Biochemist: The target is a ferroxidase from Tremellomycetes: MFRPTLVRALRAARPLATRPSARAISTLPTLTTRFTAPPRTRAASSTPHGDPQIAEGIEVRSLTDNEYHDLADESMDTLHENLEALCEDFGPPDWEVEYSSGVMTLILPPHGTYVINKQPPNHQIWVSSPFSGPARFSLSPEGIWVHHRRKGVQLGALLDGELKDLVKGGWEGVGLK

The starting design is a 63-residue minibinder: MSEEEERQLRRIAEILEEQFRRFADEVEEDEDLGKVYIPSEDGDYLLVYDRDTGRFRIEELRR

In silico complex, binder last:
Amino acid sequence: MFRPTLVRALRAARPLATRPSARAISTLPTLTTRFTAPPRTRAASSTPHGDPQIAEGIEVRSLTDNEYHDLADESMDTLHENLEALCEDFGPPDWEVEYSSGVMTLILPPHGTYVINKQPPNHQIWVSSPFSGPARFSLSPEGIWVHHRRKGVQLGALLDGELKDLVKGGWEGVGLK
Amino acid sequence: MSEEEERQLRRIAEILEEQFRRFADEVEEDEDLGKVYIPSEDGDYLLVYDRDTGRFRIEELRR
Repeated sequence: MFRPTLVRALRAARPLATRPSARAISTLPTLTTRFTAPPRTRAASSTPHGDPQIAEGIEVRSLTDNEYHDLADESMDTLHENLEALCEDFGPPDWEVEYSSGVMTLILPPHGTYVINKQPPNHQIWVSSPFSGPARFSLSPEGIWVHHRRKGVQLGALLDGELKDLVKGGWEGVGLK
Repeated sequence: MSEEEERQLRRIAEILEEQFRRFADEVEEDEDLGKVYIPSEDGDYLLVYDRDTGRFRIEELRR
């Protein structure tokens, strides 16, 4: 499980490919402790898997389905509004955001496309970032969407950090805590 | 799922396939990152990333 070979490959791939900005402070590929979550062979036949995926020490709020939809929809609407402002007021003309059928796409040529959507079975929000890859976020007792495995990583701060680097300033962020 | 929904979902999957190739090790460590719930008019679906092929497949979720 803890195989040095995988860590070595990740290191070699990152530092050479993304050269010109030395803005990231120490941007090692995630040396994160591997959460070996081997695929559960019966995942397709059971209730949502959110709890087994959540790392030790990450506190999440227990929600009813109705509470989840209310809070997640509010967050998704806030994201949509502020990402529209990013594209309209701060980005080039070919940046766009769409939120339809429960899936949000933020298209940022030449950087790539974010895909963001709700995950009702696990009461989560899922994100694919062209910069940091896929992630899942759960709602904390304080009302903050927190990464399901990495302490101190929050959805709003992650997006703000990645997106503010792409514009010259003045955009206030996605509006999430 | 309608043909329009399936075509749109395939378009999203192709975007994700291109990006996921850069993050294959993270998906290997946590396969649930490559499983995405998608609601539809006629039921629920799951996009599932296959690391070996680099493709998403669409699975129907049944009750």

Where does it sit?

Structural biologist: Its first helix lies across the target's strands, over Val103, Thr113, Val115 and Trp126, and reaches the target loop from Ser129 to Gly133. A binder loop meets target Pro134 and Arg136, and the binder's first strand hydrogen-bonds near target Gln119. All structures and outcomes here are computed, with no experimental confirmation.

Biochemist: The first round combines F20E and F23Y. Binder Phe20 rests on target Trp126 and Pro134, and Phe23 covers Pro130 through Pro134.

Structural biologist: The pair scores far below the start. Tyr23 hydrogen-bonds to the target loop's backbone, but Glu20 has no lasting contact. A charge probably suits that nonpolar patch poorly, though either change could contribute.

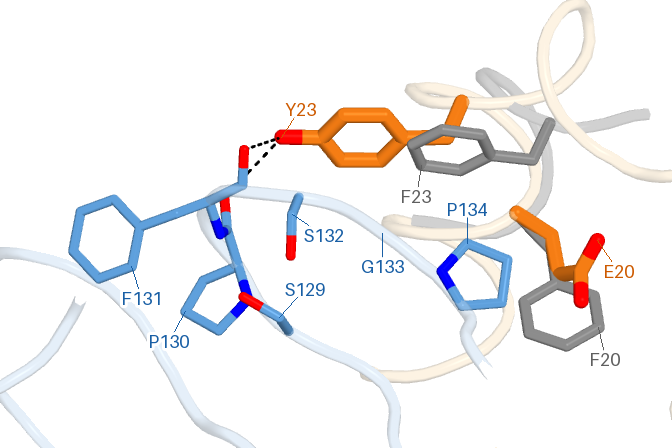
F20E and F23Y beside target residues Ser129 to Pro134, with old side chains gray, new ones orange and the target blue. Throughout, dashed lines are the polar contacts of just the one model drawn; the text counts only contacts that most of the models share.

Biochemist: What about R22N? That helix arginine hydrogen-bonds to the backbone of target Pro130.

Structural biologist: Predicted binding is essentially unchanged, so the start stays. Asn22 loses the bond, which apparently matters little.

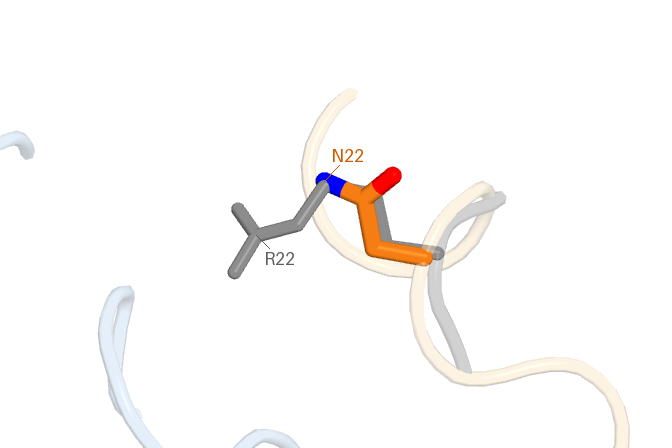
R22N, with no target residue near enough to draw.

Biochemist: Next are F23T and D32N. Phe23 covers the target loop, while binder Asp32 bonds to target Gln53 and, through backbone, Arg136.

Structural biologist: Together they are predicted to weaken binding. Thr23 reaches only Pro134, and Asn32 merely leans on Arg136. Lost ring surface and lost charge are both plausible causes.

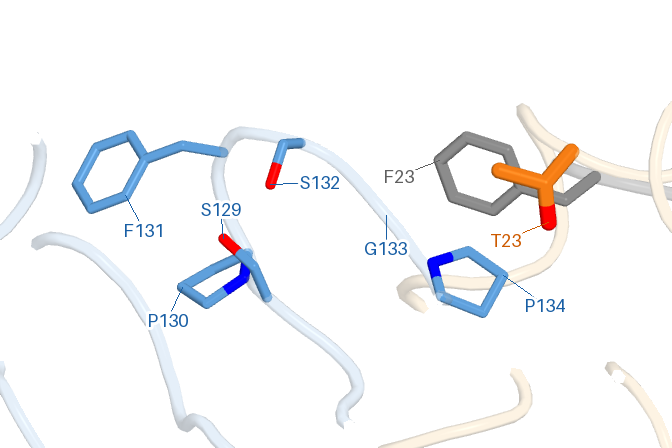
F23T beside target residues Ser129 to Pro134.

Biochemist: And R22Q, E31K and L33R? Arg22 bonds to target Pro130, Glu31 has no steady partner, and Leu33 lies against target Pro134, Ala135 and Arg136.

Structural biologist: This scores far below the start. Gln22 keeps its bond and Lys31 stays free. Arg33 bonds to Pro134's backbone but leaves Ala135 and Arg136. Added positive charge near Arg136 may be unfavorable.

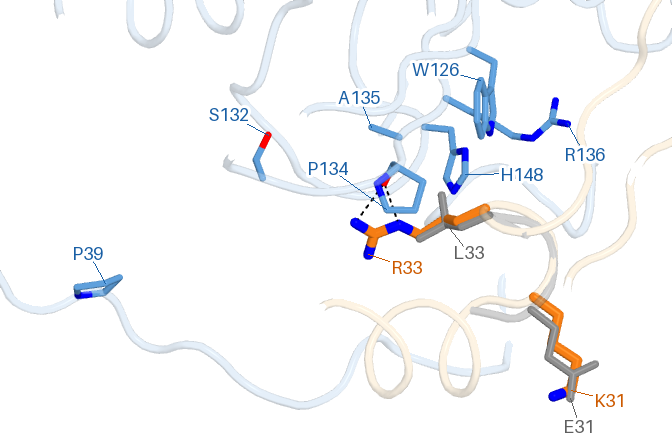
L33R and E31K, with target Trp126, Pro134, Ala135 and Arg136.

Biochemist: What does F23L do alone, replacing the ring on the target loop?

Structural biologist: It is predicted to weaken binding. Leu23 touches only target Gly133, suggesting that a branched hydrophobic side chain cannot cover this loop as a flat ring does.

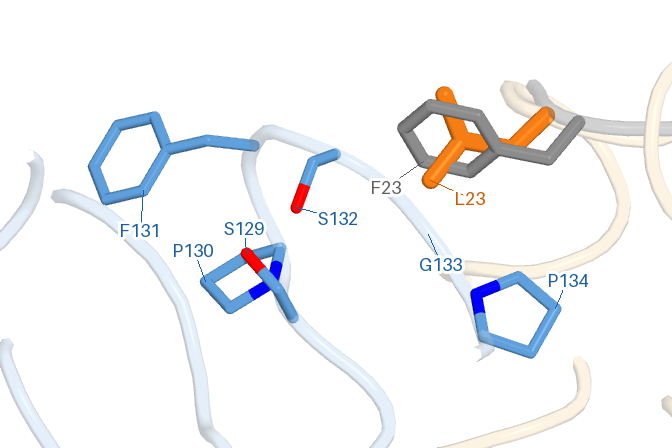
F23L beside target residues Ser129 to Pro134.

Biochemist: Now Q8F and V36W. Gln8, in the helix, grazes target Ser100, and Val36, in the strand, touches target Trp126.

Structural biologist: The pair scores above the start and becomes the best design so far. Phe8 settles on target Val103, while Trp36 spans Asn117 and Trp126 to Ser128, although binder Leu16 and Phe20 leave Trp126. More buried surface probably helps, but neither change can be credited alone.

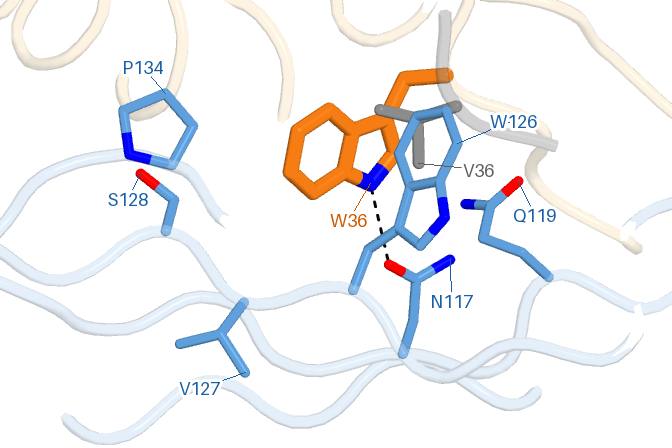
V36W with target Asn117, Trp126, Val127 and Ser128.

Biochemist: What about E4A and E5R? Neither helix glutamate has a steady target contact.

Structural biologist: They score level with the best design so far and are dropped. Ala4 stays free, and Arg5 bonds to target Ser101, perhaps too exposed a bond to help.

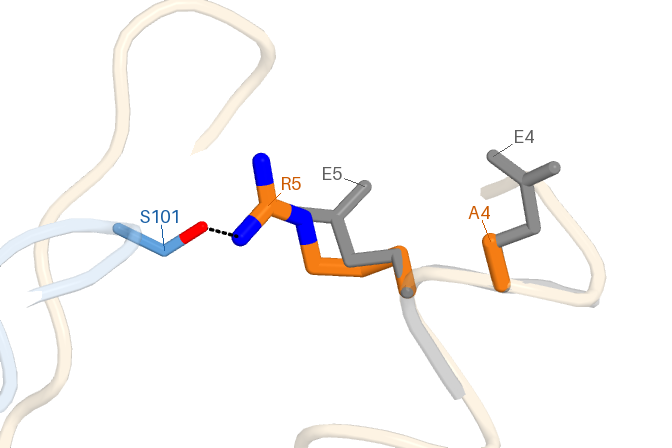
E4A and E5R with target Ser101.

Biochemist: Then Q19H. At this point the helix glutamine only rests against target Pro130.

Structural biologist: That is predicted to strengthen binding, and it carries forward. His19 hydrogen-bonds to target Ser128 and the Thr113 backbone, and fits against Ser128, Ser129 and Pro130. Its compact ring seems to supply polar bonds and packing together.

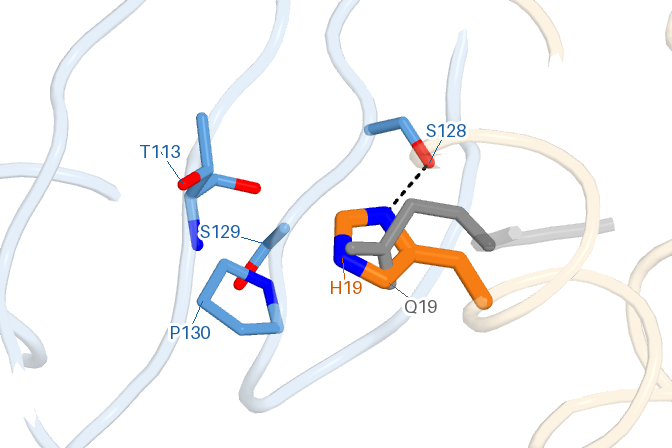
Q19H with target Thr113, Ser128, Ser129 and Pro130.

Biochemist: And Y37V? This strand tyrosine makes backbone bonds to target Asn117 and Gln119, and touches Pro120 and Pro121.

Structural biologist: The prediction hardly moves, so tyrosine stays. Val37 loses Pro120 but keeps Pro121 and the backbone bonds, which probably matter more than the ring.

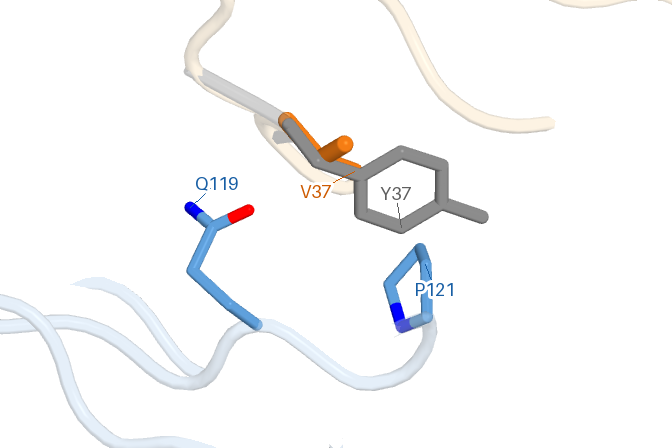
Y37V with target Gln119 and Pro121.

Biochemist: Next come E31P, W36V and P39A. Glu31 is unpartnered, Trp36 covers target Trp126 to Ser128, and binder Pro39 skims target Ser101.

Structural biologist: These score above the best design so far, and all are kept. Pro31 has no steady contact, Val36 touches only Trp126, and Ala39 still skims Ser101. Binder Lys35 gains a backbone bond to target Gln119. The contacts don't clearly explain the gain; proline might stiffen the binder loop. Tryptophan at 36 appears dispensable.

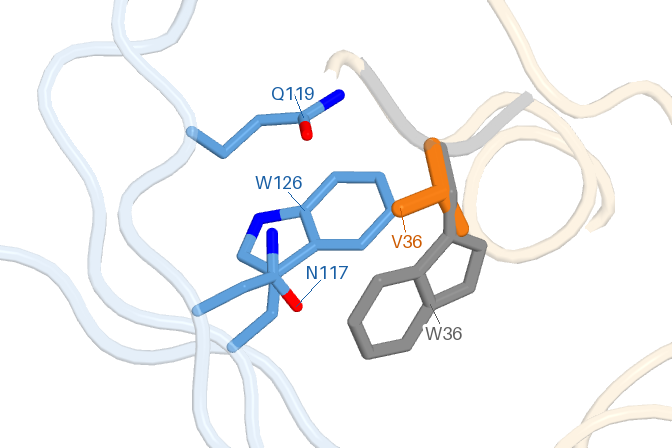
W36V with target Asn117, Gln119 and Trp126.

Biochemist: What about D32E? Binder Asp32 now forms a salt bridge with target Arg136.

Structural biologist: It is predicted to weaken binding sharply. The binder adopts a different pose, with Glu32 unpartnered. The charge is the same, so side-chain length probably matters here.

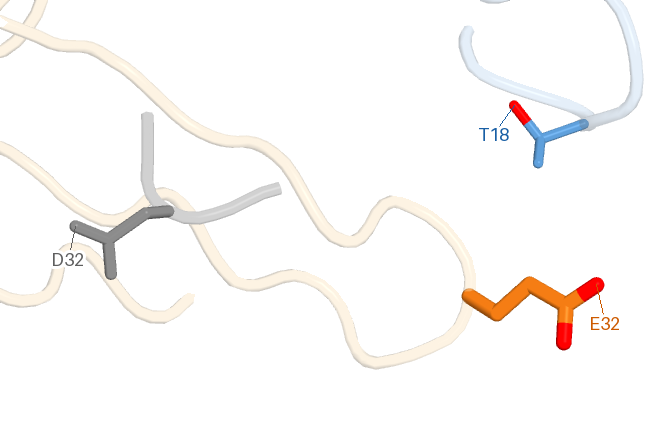
D32E with target Thr18.

Biochemist: And F23I, L33F and Y37M? Phe23 covers target Phe131 to Pro134, Leu33 touches Pro134 and Arg136, and Tyr37 meets Gln119 to Pro121.

Structural biologist: They score far below the best design so far. No reliable pose emerges, so contacts cannot explain the drop, though it fits the earlier cost of removing the Phe23 ring.

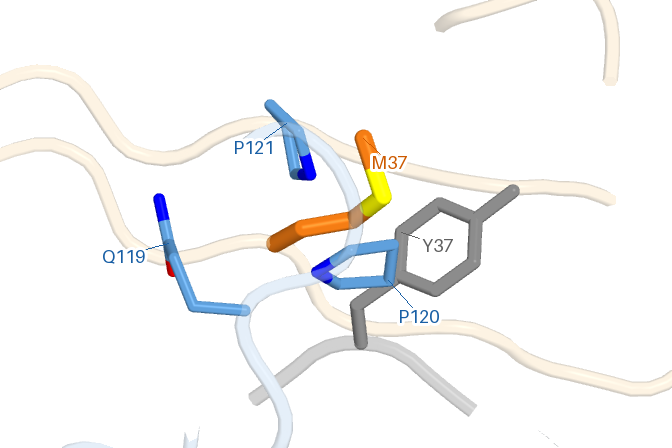
Y37M with target Gln119, Pro120 and Pro121.

Biochemist: Now F8M, F23L and K35R. Phe8 lies on target Ser101 and Val103, Phe23 on the loop, and Lys35 makes its backbone bond to Gln119.

Structural biologist: Predicted binding weakens greatly. Met8 only brushes Ser101, Leu23 holds just Gly133, and Arg35's backbone bond goes to Arg136. Binder Asp30 also loses its salt bridge with target Arg136. Losing both rings likely contributes.

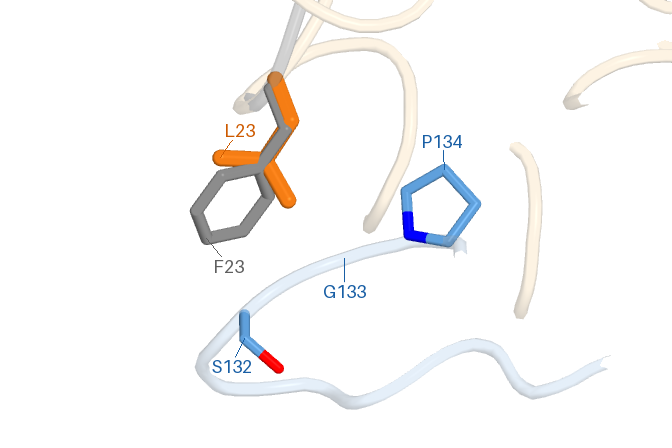
F23L with target Ser132, Gly133 and Pro134.

Biochemist: What of F8N, L16I and F23L? The rings sit as before, and binder Leu16 touches target Val115.

Structural biologist: These score far below the best design so far. Asn8 loses contact, and Leu23 reaches only Ser132 and Gly133. Ile16 adds target Trp126, but that apparently cannot make up for the reduced packing elsewhere.

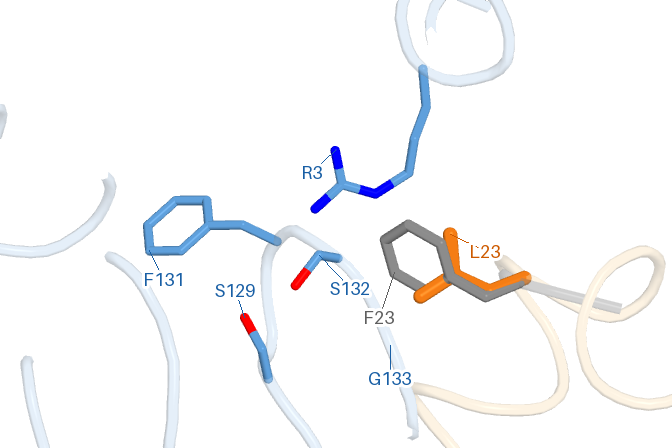
F23L with target Ser129, Phe131, Ser132 and Gly133.

Biochemist: And H19Q? His19 bonds to target Thr113 and Ser128 and lies along Ser128 to Pro130.

Structural biologist: The reversal is predicted to weaken binding. Gln19 retains both bonds but packs only against Pro130, suggesting that histidine's advantage includes its shape.

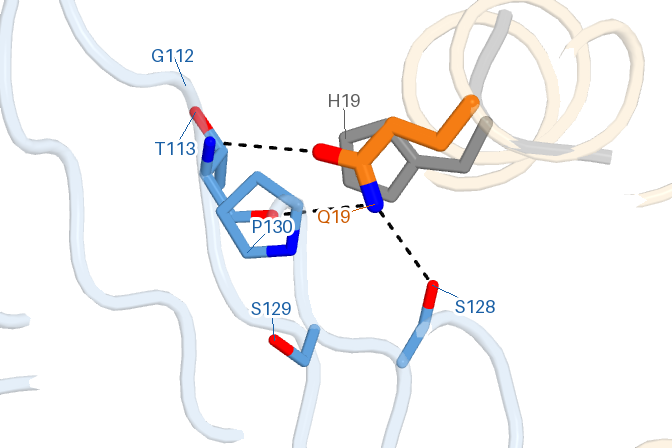
H19Q with target Thr113, Ser128, Ser129 and Pro130.

Biochemist: Then H19Y, E29Q and D30W. His19 sits as before, Glu29 grazes target Arg149, and Asp30 pairs with target Arg136 and His148.

Structural biologist: The set scores below the best design so far. Tyr19 keeps the Ser128 bond but loses Thr113, Gln29 is free, and Trp30 trades its polar partners for packing on Arg149. Tyrosine may be too long, and lost negative charge may also count.

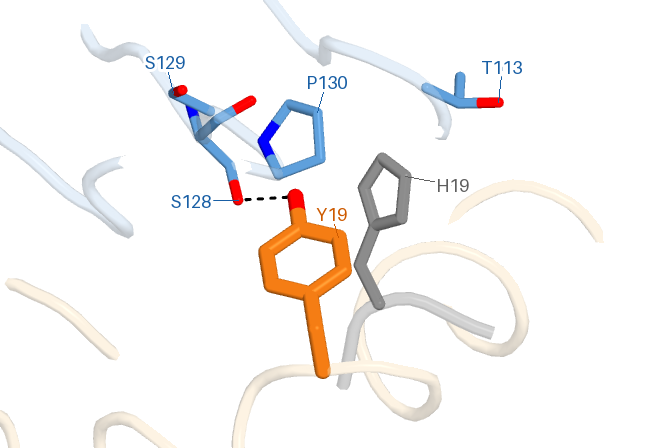
H19Y with target Thr113, Ser128, Ser129 and Pro130.

Biochemist: What about R11A and I38Y? Binder Arg11 forms a salt bridge with target Glu98, and Ile38 touches target Val103.

Structural biologist: A large weakening is predicted. The binder sits differently, with neither new residue in steady contact. The missing salt bridge, crowding by tyrosine, or both could be responsible.

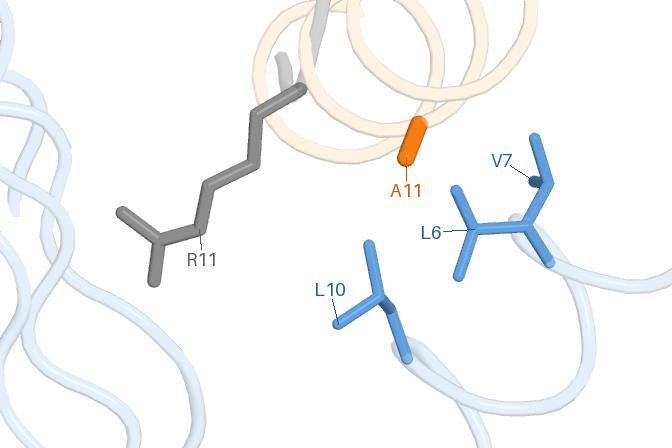
R11A with target Leu6, Val7 and Leu10.

Biochemist: Which design is best overall?

Structural biologist: The one carrying Q8F, Q19H, E31P and P39A, with valine restored at 36. It scores far above the start, with a confidently predicted interface: MSEEEERFLRRIAEILEEHFRRFADEVEEDPDLGKVYIASEDGDYLLVYDRDTGRFRIEELRR

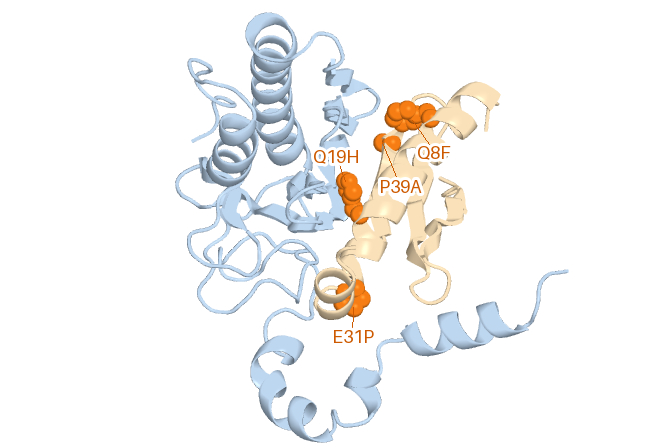
The final complex, target pale blue and binder pale orange, with side chains that differ from the start as orange spheres.

Biochemist: So what does this target want from a binder?

Structural biologist: The predictions favor phenylalanine at binder position 23 over the target loop, histidine at 19 beside Thr113 and Ser128, and a short aspartate at 32 facing Arg136. Each is supported by a single change.

Less directly, they favor a nonpolar face of binder Phe8, Ile12, Ile15, Leu16 and Ile38 over target Val103 and Val115, with Phe20 and Leu33 on Pro134 and Val36 on Trp126. Binder Arg11 and Asp30 complement target Glu98 and Arg136, and the strand's backbone bonds to Gln119. Positions 4, 5, 22 and 37 look tolerant.

They argue against smaller side chains at 23 and glutamate at 32 and, on evidence from combined changes only, against charge at 20 or 33 and losing the ring at 8.